# Nanobody mutations at the surface of a Bacteroidales lysozyme

The target is a lysozyme from Bacteroidales, possibly a single domain of it, with the sequence: MERCAVFRRFGKDSVLLAVLSYNVGVYRLLGGGRLKKSRLVRKLEAGDRDIYREYVSFRMYRGKVLKGLEVRRKVEFALLFVP

The starting binder is a 122-residue nanobody (VHH) with the sequence: QVQLQESGGGLVQAGGSLRLSCAASGNTSGIIAMGWYRQAPGKEREFVAGILSGGRTNYADSVKGRFTISRDNAKNTVYLQMNSLKPEDTAVYYCAVFSRGEYDPDVYYLYWGQGTQVTVSS

The two are predicted to dock like this:
Amino acid sequence: MERCAVFRRFGKDSVLLAVLSYNVGVYRLLGGGRLKKSRLVRKLEAGDRDIYREYVSFRMYRGKVLKGLEVRRKVEFALLFVP
Amino acid sequence: QVQLQESGGGLVQAGGSLRLSCAASGNTSGIIAMGWYRQAPGKEREFVAGILSGGRTNYADSVKGRFTISRDNAKNTVYLQMNSLKPEDTAVYYCAVFSRGEYDPDVYYLYWGQGTQVTVSS
Repeated sequence: MERCAVFRRFGKDSVLLAVLSYNVGVYRLLGGGRLKKSRLVRKLEAGDRDIYREYVSFRMYRGKVLKGLEVRRKVEFALLFVP
Repeated sequence: QVQLQESGGGLVQAGGSLRLSCAASGNTSGIIAMGWYRQAPGKEREFVAGILSGGRTNYADSVKGRFTISRDNAKNTVYLQMNSLKPEDTAVYYCAVFSRGEYDPDVYYLYWGQGTQVTVSS
């Protein structure tokens, strides 16, 4: 719930972003400190609904691409994304 | 832990209807989304329909206009009404639930049901 509040301004994308942020952190998505705003969020702010590739790209664990995380992102996107 | 029980599958002639149910039990307070996937023999599991806790729905293009997802929040039960069924809808249908952890709000869990067979004969 608290992370949904952070992303409330994203409307129908708030749940998708909140869920992703638990894996990658709020700053990795929105930017903050020395981190740039993610391409995913930049596209969403620009009204670009074609974000599947950007969402699924969050599949790293300890510097490695993990197939399990990739599969999980695909499932999350299908279940949580509202076109 | 969340436990899922699907029901409502079966054999039906093309053009017919079926209604699937998936009841979630256990620690259900963290559920944020429920939905359905299906898997036909030799194919990858594919998304069918989903519903968020706020009521928003999403459908695969192949089922739009024929399938309707709904939810009874008090019972933590999701339903899939399947109308105008086609032989290509034949698959095992799986309930999926996405939930926050009870003790660690930074953890999310994806739960799957055991699946229920839907067979649409010509």

The site is mostly helical. It includes target residues Val15, Ala18, Val19 and Tyr22, a helical stretch from Arg72 to Leu80, and both ends of the chain. Residues are numbered sequentially along each chain, without an antibody numbering scheme. None of these binders has been made or tested, and all structures and binding effects are computed. Each mutant is built on the running best, initially the starting binder, and compared with it.

## CDR3 and the target helices

Asn58Leu + Phe98Val alters CDR2 and CDR3. Asn58 hydrogen-bonds to the target backbone at Ala78 and Phe81, while Phe98 lies against target Val19, Arg72, Glu76 and Leu80. Relative to the running best, the pair is predicted to disfavor complex formation. The mutant cannot be placed reliably on the target. Leucine's side chain cannot make asparagine's hydrogen bonds, a plausible cost, but the two mutations are not separated.

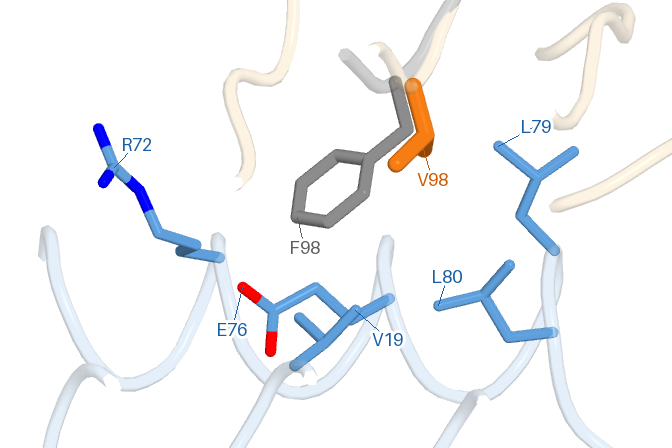
Phe98Val near target Val19, Arg72, Glu76, Leu79 and Leu80, with the old side chain in gray, the new one in orange and target residues in blue. Throughout, dashed lines are the polar contacts of just the one model drawn; the text follows the consensus of the predictions, so the two can differ.

Phe98Ile replaces the same aromatic ring, leaving Asn58 alone. This variant is predicted to bind the target better and becomes the running best. Ile98 keeps target Glu76 and Leu80, gives up Val19 and Arg72, and adds Leu79, while framework Tyr37 loses contact with target Ala78. A compact, branched side chain probably fits beside the two leucines better than a broad ring.

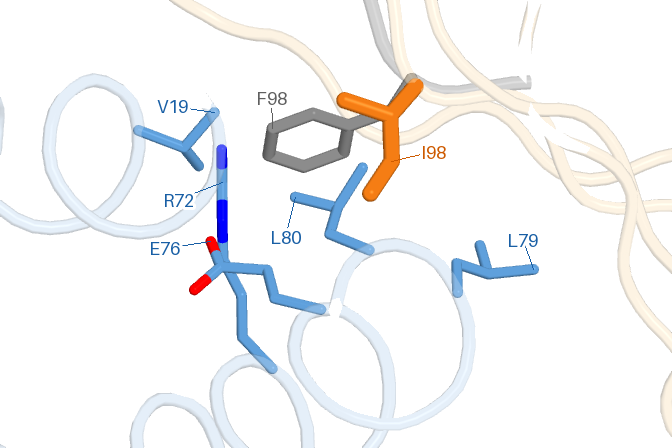
Phe98Ile with target Val19, Arg72, Glu76, Leu79 and Leu80.

Leu110Val shortens a CDR3 side chain that rests on target Val75. Introducing it lowers the predicted affinity, and it is not retained. Val110 still reaches Val75 and binder Ala33 gains target Leu79, but binder Tyr37 loses its hydrogen bond to the Val75 backbone. The shorter side chain may cover this part of the helix less well.

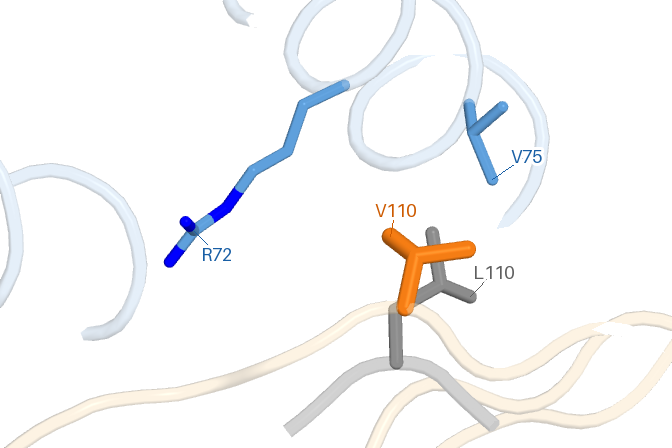
Leu110Val beside target Arg72 and Val75.

Pro105Ala + Leu110Phe changes a CDR3 proline that grazes target Met1, together with the leucine on Val75. The mutant's predicted affinity is far below that of the running best. No dependable binding geometry emerges. The ring may crowd the helix, or the loop may loosen without its proline.

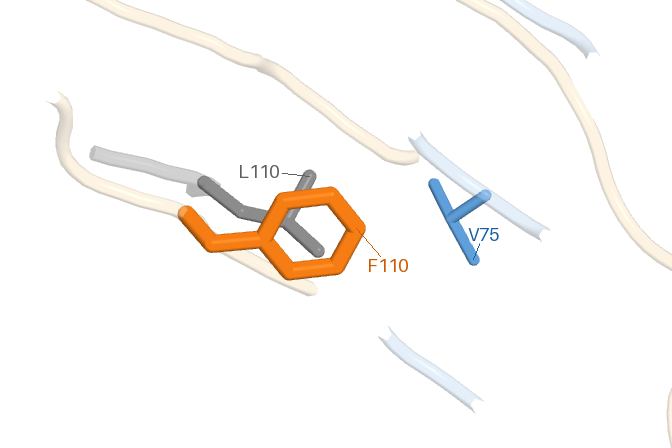
Leu110Phe beside target Val75.

Val107Ile adds one carbon to a CDR3 residue touching target Tyr22. The mutation leaves predicted binding essentially unchanged, and the running best stands. Ile107 makes no consistent target contact, which suggests that this position contributes little here.

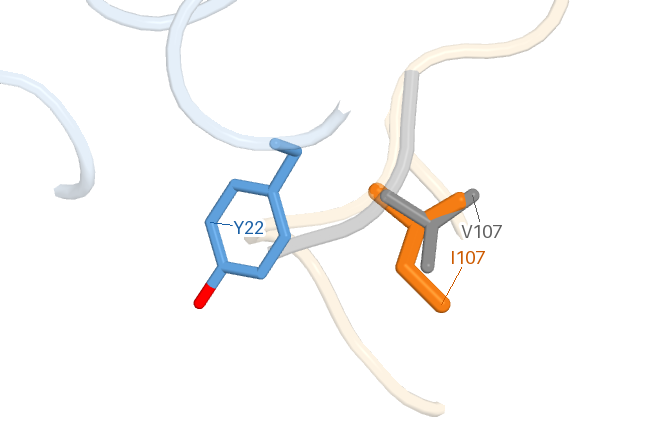
Val107Ile near target Tyr22.

Arg100Ala + Val107Glu + Tyr108Phe + Leu110Ala reworks much of CDR3. Arg100 touches target Met1, Val107 touches Tyr22 and Leu110 touches Val75. Tyr108 covers target Ala18 and Val19 and makes a backbone hydrogen bond to Arg72. Placed in the running best, the set shifts predicted binding unfavorably and is discarded. The modelled complex is too uncertain to assign contacts, although truncating two side chains and charging another plausibly removes useful nonpolar surface.

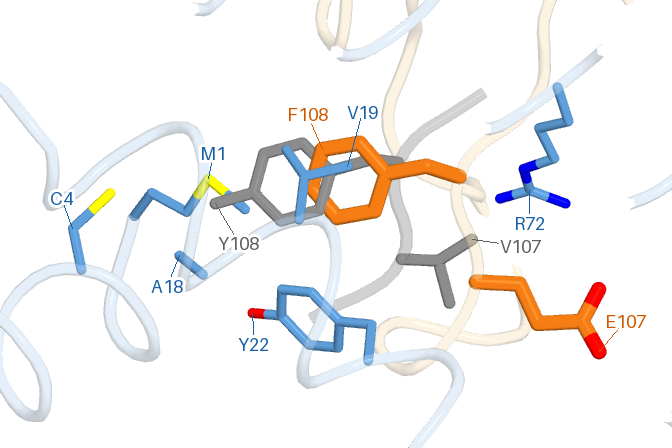
Tyr108Phe and Val107Glu near target Ala18, Val19, Tyr22 and Arg72.

## CDR1 and CDR2 around target Leu80

Leu52Phe enlarges a CDR2 residue that sits against target Leu80. Relative to the running best, it is predicted to disfavor complex formation. Phe52 keeps Leu80, binder Ala33 gains target Leu79, and binder Asp106 gains a hydrogen bond to the backbone of target Arg3. Binder Tyr37, however, loses Leu79. These contacts do not clearly explain the decline, though the ring may be too bulky.

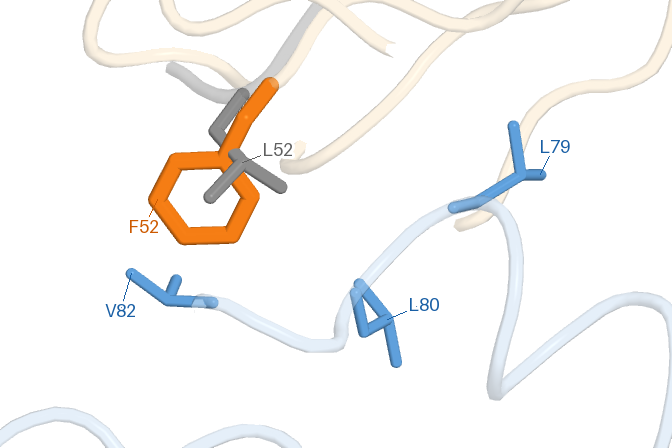
Leu52Phe with target Leu79, Leu80 and Val82.

Ala33Tyr + Tyr108Phe enlarges a CDR1 alanine at the edge of target Leu79 and Leu80, and removes the hydroxyl from the ring over Ala18 and Val19. The variant is predicted to bind much worse, and no reliable complex is obtained. Tyrosine at 33 is the more drastic change and may not fit so close to the helix, but it is not examined alone.

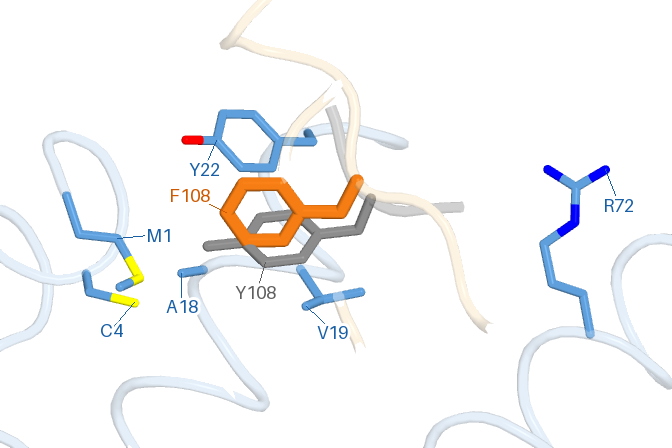
Tyr108Phe near target Ala18, Val19, Tyr22 and Arg72.

Ile32Asp puts a charge in place of a CDR1 side chain that contacts target Leu80. Introducing it lowers the predicted affinity, so Ile32 stays. Asp32 lies against target Val15 instead, while the binder gains the contact from Ala33 to Leu79 and the hydrogen bond from Asp106 to the Arg3 backbone. A carboxylate against valine probably sheds water without finding a polar partner.

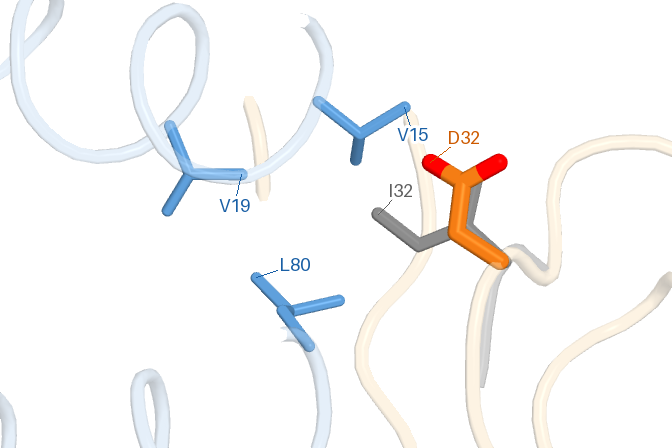
Ile32Asp with target Val15, Val19 and Leu80.

## The CDR3 base and the edges of the site

Ala96Ile + Tyr108Phe enlarges an alanine at the base of CDR3 that only brushes target Leu79, and again removes the hydroxyl from the ring over Ala18 and Val19. Predicted affinity is higher than that of the running best, and both mutations are carried forward. Ile96 spans target Val75 and Leu79. Phe108 preserves the tyrosine's contacts, including the backbone hydrogen bond to Arg72, and binder Asp106 gains its bond to the Arg3 backbone. Binder Tyr37 loses Leu79 and its hydrogen bond to Val75, so that bond appears dispensable. Filling space beside the helix is a likely benefit, though neither mutation is isolated.

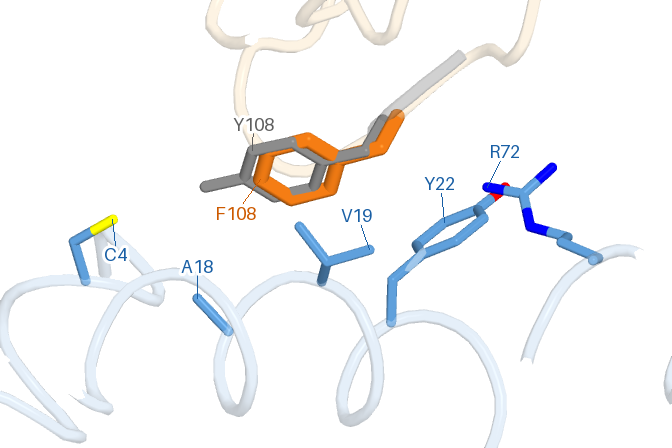
Tyr108Phe with target Cys4, Ala18, Val19, Tyr22 and Arg72.

Val107Ile returns in this new background, where Val107 still touches target Tyr22. It leaves predicted binding about the same and is not adopted. This time Ile107 keeps the Tyr22 contact, so the two branched side chains seem largely interchangeable.

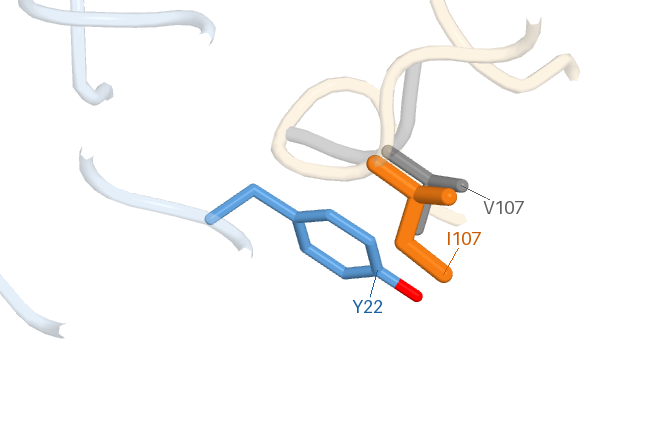
Val107Ile beside target Tyr22.

Arg56Asp + Arg100Leu + Val107Glu + Leu110Ala spans CDR2 and CDR3. Arg56 touches target Val82, Arg100 now forms a salt bridge with target Glu2, and Val107 and Leu110 contact Tyr22 and Val75. In the running best, these mutations shift predicted binding sharply for the worse. Asp56 keeps Val82, but Leu100 trades the salt bridge for contact with Met1, Glu107 only skims Arg72, and Ala110 has no stable partner. Binder Tyr37 loses Val75 and Ile98 loses Glu76 and Leu80, although Asn58 gains a hydrogen bond to the Phe81 backbone. Lost charge pairing and thinner coverage of the helix probably both contribute.

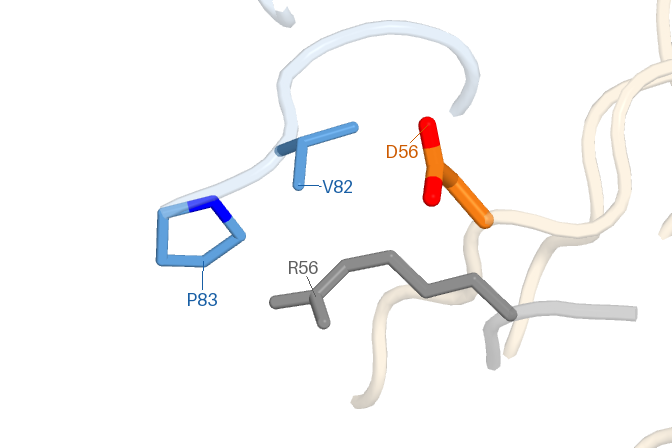
Arg56Asp near target Val82 and Pro83.

## The Val15 and Leu80 surface and the target termini

Ile32Leu + Ile98Phe changes two binder residues that touch target Leu80, with Ile98 also meeting Glu76 and Leu79. Relative to the running best, the pair is predicted to disfavor complex formation strongly. Leu32 finds no lasting contact, Phe98 exchanges Leu79 for Val19, and binder Asp106 loses its bond to the Arg3 backbone. The result agrees with the earlier preference for isoleucine at 98, but the share due to Leu32 is unknown.

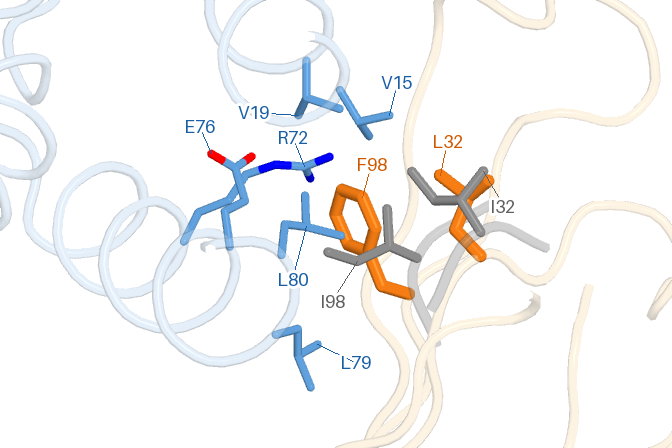
Ile98Phe and Ile32Leu with target Val15, Val19, Glu76, Leu79 and Leu80.

Ile32Leu + Leu52Thr + Arg56Tyr + Val107Ile involves all three CDRs. Ile32 and Leu52 contact target Leu80, Arg56 contacts Val82, and Val107 contacts Tyr22. The variant is predicted to bind better and becomes the running best, with all four mutations retained. Leu32 settles on target Val15, Thr52 only brushes Leu79 and Leu80, and Tyr56 covers both Val82 and Pro83. Ile107 keeps Tyr22, which binder Phe108 now reaches too. Aromatic rings often sit well against proline, so Tyr56 may help, while Val107Ile was neutral alone. The gain can be assigned only to the set.

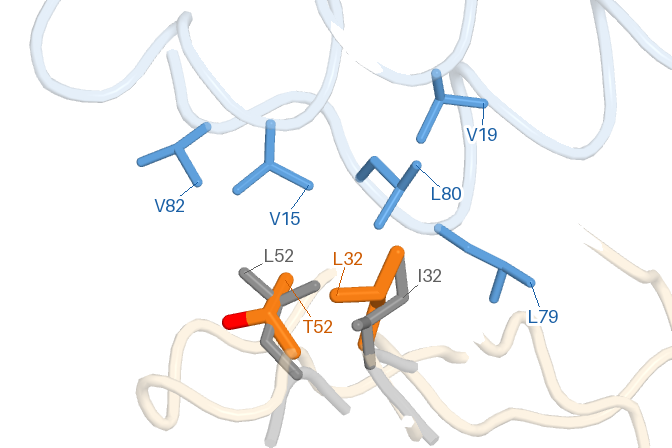
Ile32Leu and Leu52Thr with target Val15, Val19, Leu79, Leu80 and Val82.

Gly35Ser + Tyr56Phe + Arg100His + Tyr109Lys alters two marginal contacts and two fuller ones. Gly35 and Tyr109 lightly touch target Leu79 and Arg72, respectively, while Tyr56 covers Val82 and Pro83 and Arg100 pairs with Glu2. Introducing the set greatly lowers predicted affinity, and the binder's placement becomes uncertain. Histidine, shorter and mostly neutral, is a poor substitute in a salt bridge, and Lys109 may be repelled by Arg72. Neither explanation is tested separately.

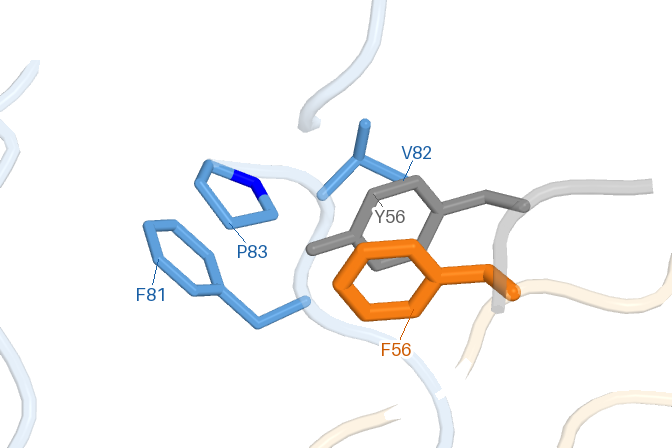
Tyr56Phe near target Phe81, Val82 and Pro83.

Leu32Trp + Ile98Asn enlarges the residue on target Val15 and makes the one on Leu79 and Leu80 polar. The mutant's predicted affinity is far lower than that of the running best. Trp32 reaches target Met1, Cys4 and Val15, but Asn98 makes only glancing contact with Val19 and the two leucines. Binder Tyr56 loses Pro83, Arg100 loses its salt bridge, and Asp106 loses its bond to the Arg3 backbone. The amide probably suits the leucines poorly, and the indole may displace the target's N-terminus.

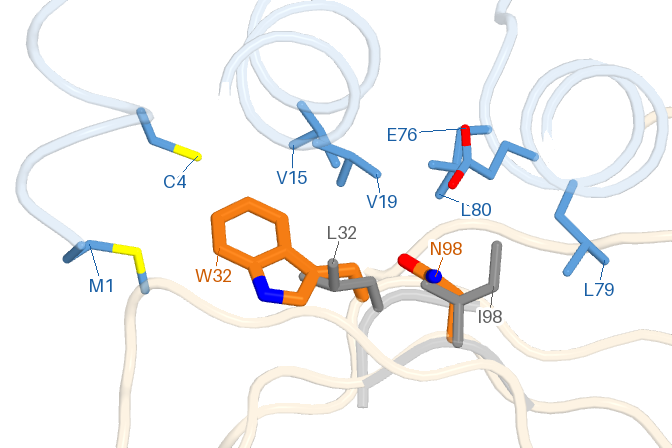
Leu32Trp and Ile98Asn with target Met1, Cys4, Val15, Val19, Leu79 and Leu80.

Tyr56Phe + Ile96Tyr + Asp106Trp + Phe108Gln touches several parts of the interface. Tyr56 covers target Val82 and Pro83, Ile96 spans Val75 and Leu79, and Asp106 contacts Arg3 and bonds to its backbone. Phe108 covers target Ala18, Val19 and Tyr22, with a backbone bond to Arg72. The combination greatly weakens predicted binding and yields no trustworthy complex. Crowding at 96, loss of the carboxylate at 106 and a polar group at 108 are all possible causes.

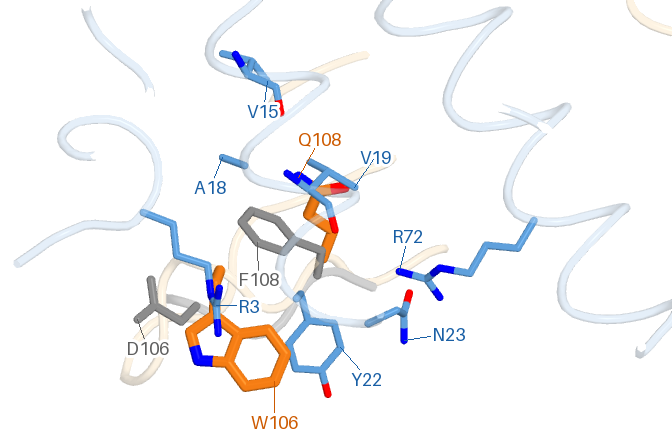
Phe108Gln and Asp106Trp, with the mutant laid onto the earlier design's pose, near target Arg3, Ala18, Val19, Tyr22 and Arg72.

Thr52Phe + Ile98Phe puts two rings near target Leu79 and Leu80, which Thr52 grazes and Ile98 contacts directly. Placed in the running best, the pair shifts predicted binding unfavorably and is dropped. Phe52 reaches target Val15, Leu80 and Val82, while Phe98 meets Val19, Glu76 and Leu80 but not Leu79. Binder Leu32 loses Val15, Phe108 loses Ala18, and Asp106 loses its bond to the Arg3 backbone. The rings seem to gain contacts at their neighbors' expense, consistent with phenylalanine faring worse at each position alone.

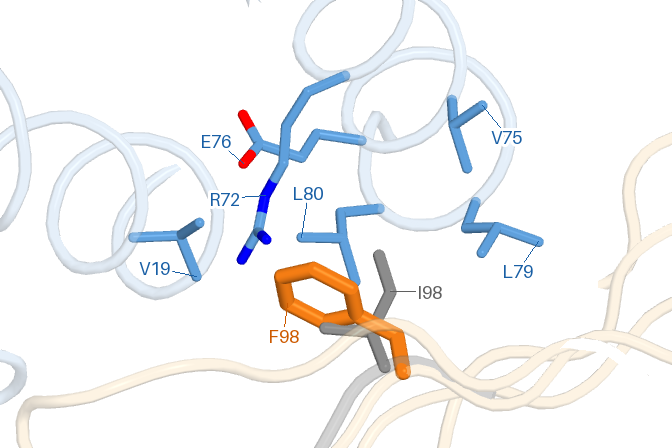
Ile98Phe with target Val19, Arg72, Val75, Glu76, Leu79 and Leu80.

## The assembled interface

The best design overall carries Ile32Leu + Leu52Thr + Arg56Tyr + Ala96Ile + Phe98Ile + Val107Ile + Tyr108Phe. It is predicted to bind far better than the starting binder, and its interface is modelled with confidence.

Its sequence is: QVQLQESGGGLVQAGGSLRLSCAASGNTSGILAMGWYRQAPGKEREFVAGITSGGYTNYADSVKGRFTISRDNAKNTVYLQMNSLKPEDTAVYYCIVISRGEYDPDIFYLYWGQGTQVTVSS

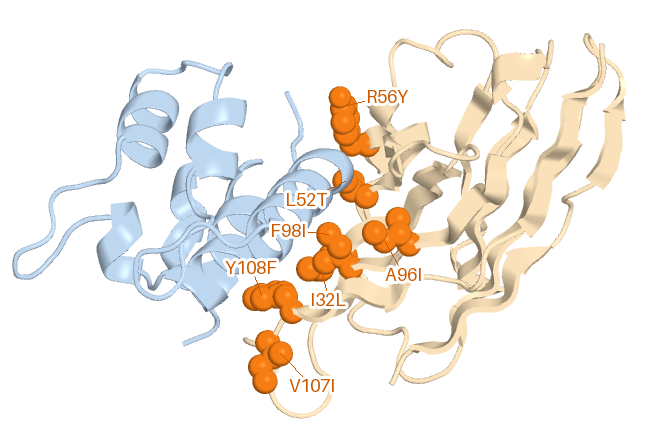
The whole final complex, with the target in pale blue, the binder in pale orange and side chains that differ from the start as orange spheres.

The predictions favor close-fitting nonpolar coverage of target Val75, Leu79 and Leu80. Binder Ile96, Ile98 and Leu110 supply it, supported by Ala33 and by framework Tyr37 and Trp112, with Phe47 on target Ala78. The clearest evidence comes from single mutations, which favor isoleucine over phenylalanine at 98 and leucine over valine at 110.

Around this center, the favored binder has an aromatic ring at 108 over target Ala18, Val19 and Tyr22, valine or isoleucine at 107, and an aliphatic residue at 32 near Val15. Tyr56 covers target Val82 and Pro83, with a small threonine nearby at 52. Polar contacts come from binder Arg100 to Glu2, Asp106 to Arg3, Asn58 to the Ala78 backbone, and the backbone of 108 to Arg72. Most of these preferences rest on combined mutations and are less certain.

The predictions argue against phenylalanine at 52 or 98, aspartate at 32 and a shorter side chain at 110. More tentatively, they disfavor large rings at 32, 33, 96 or 110, polar side chains at 98 or 108, and removal of the residues that make the polar contacts.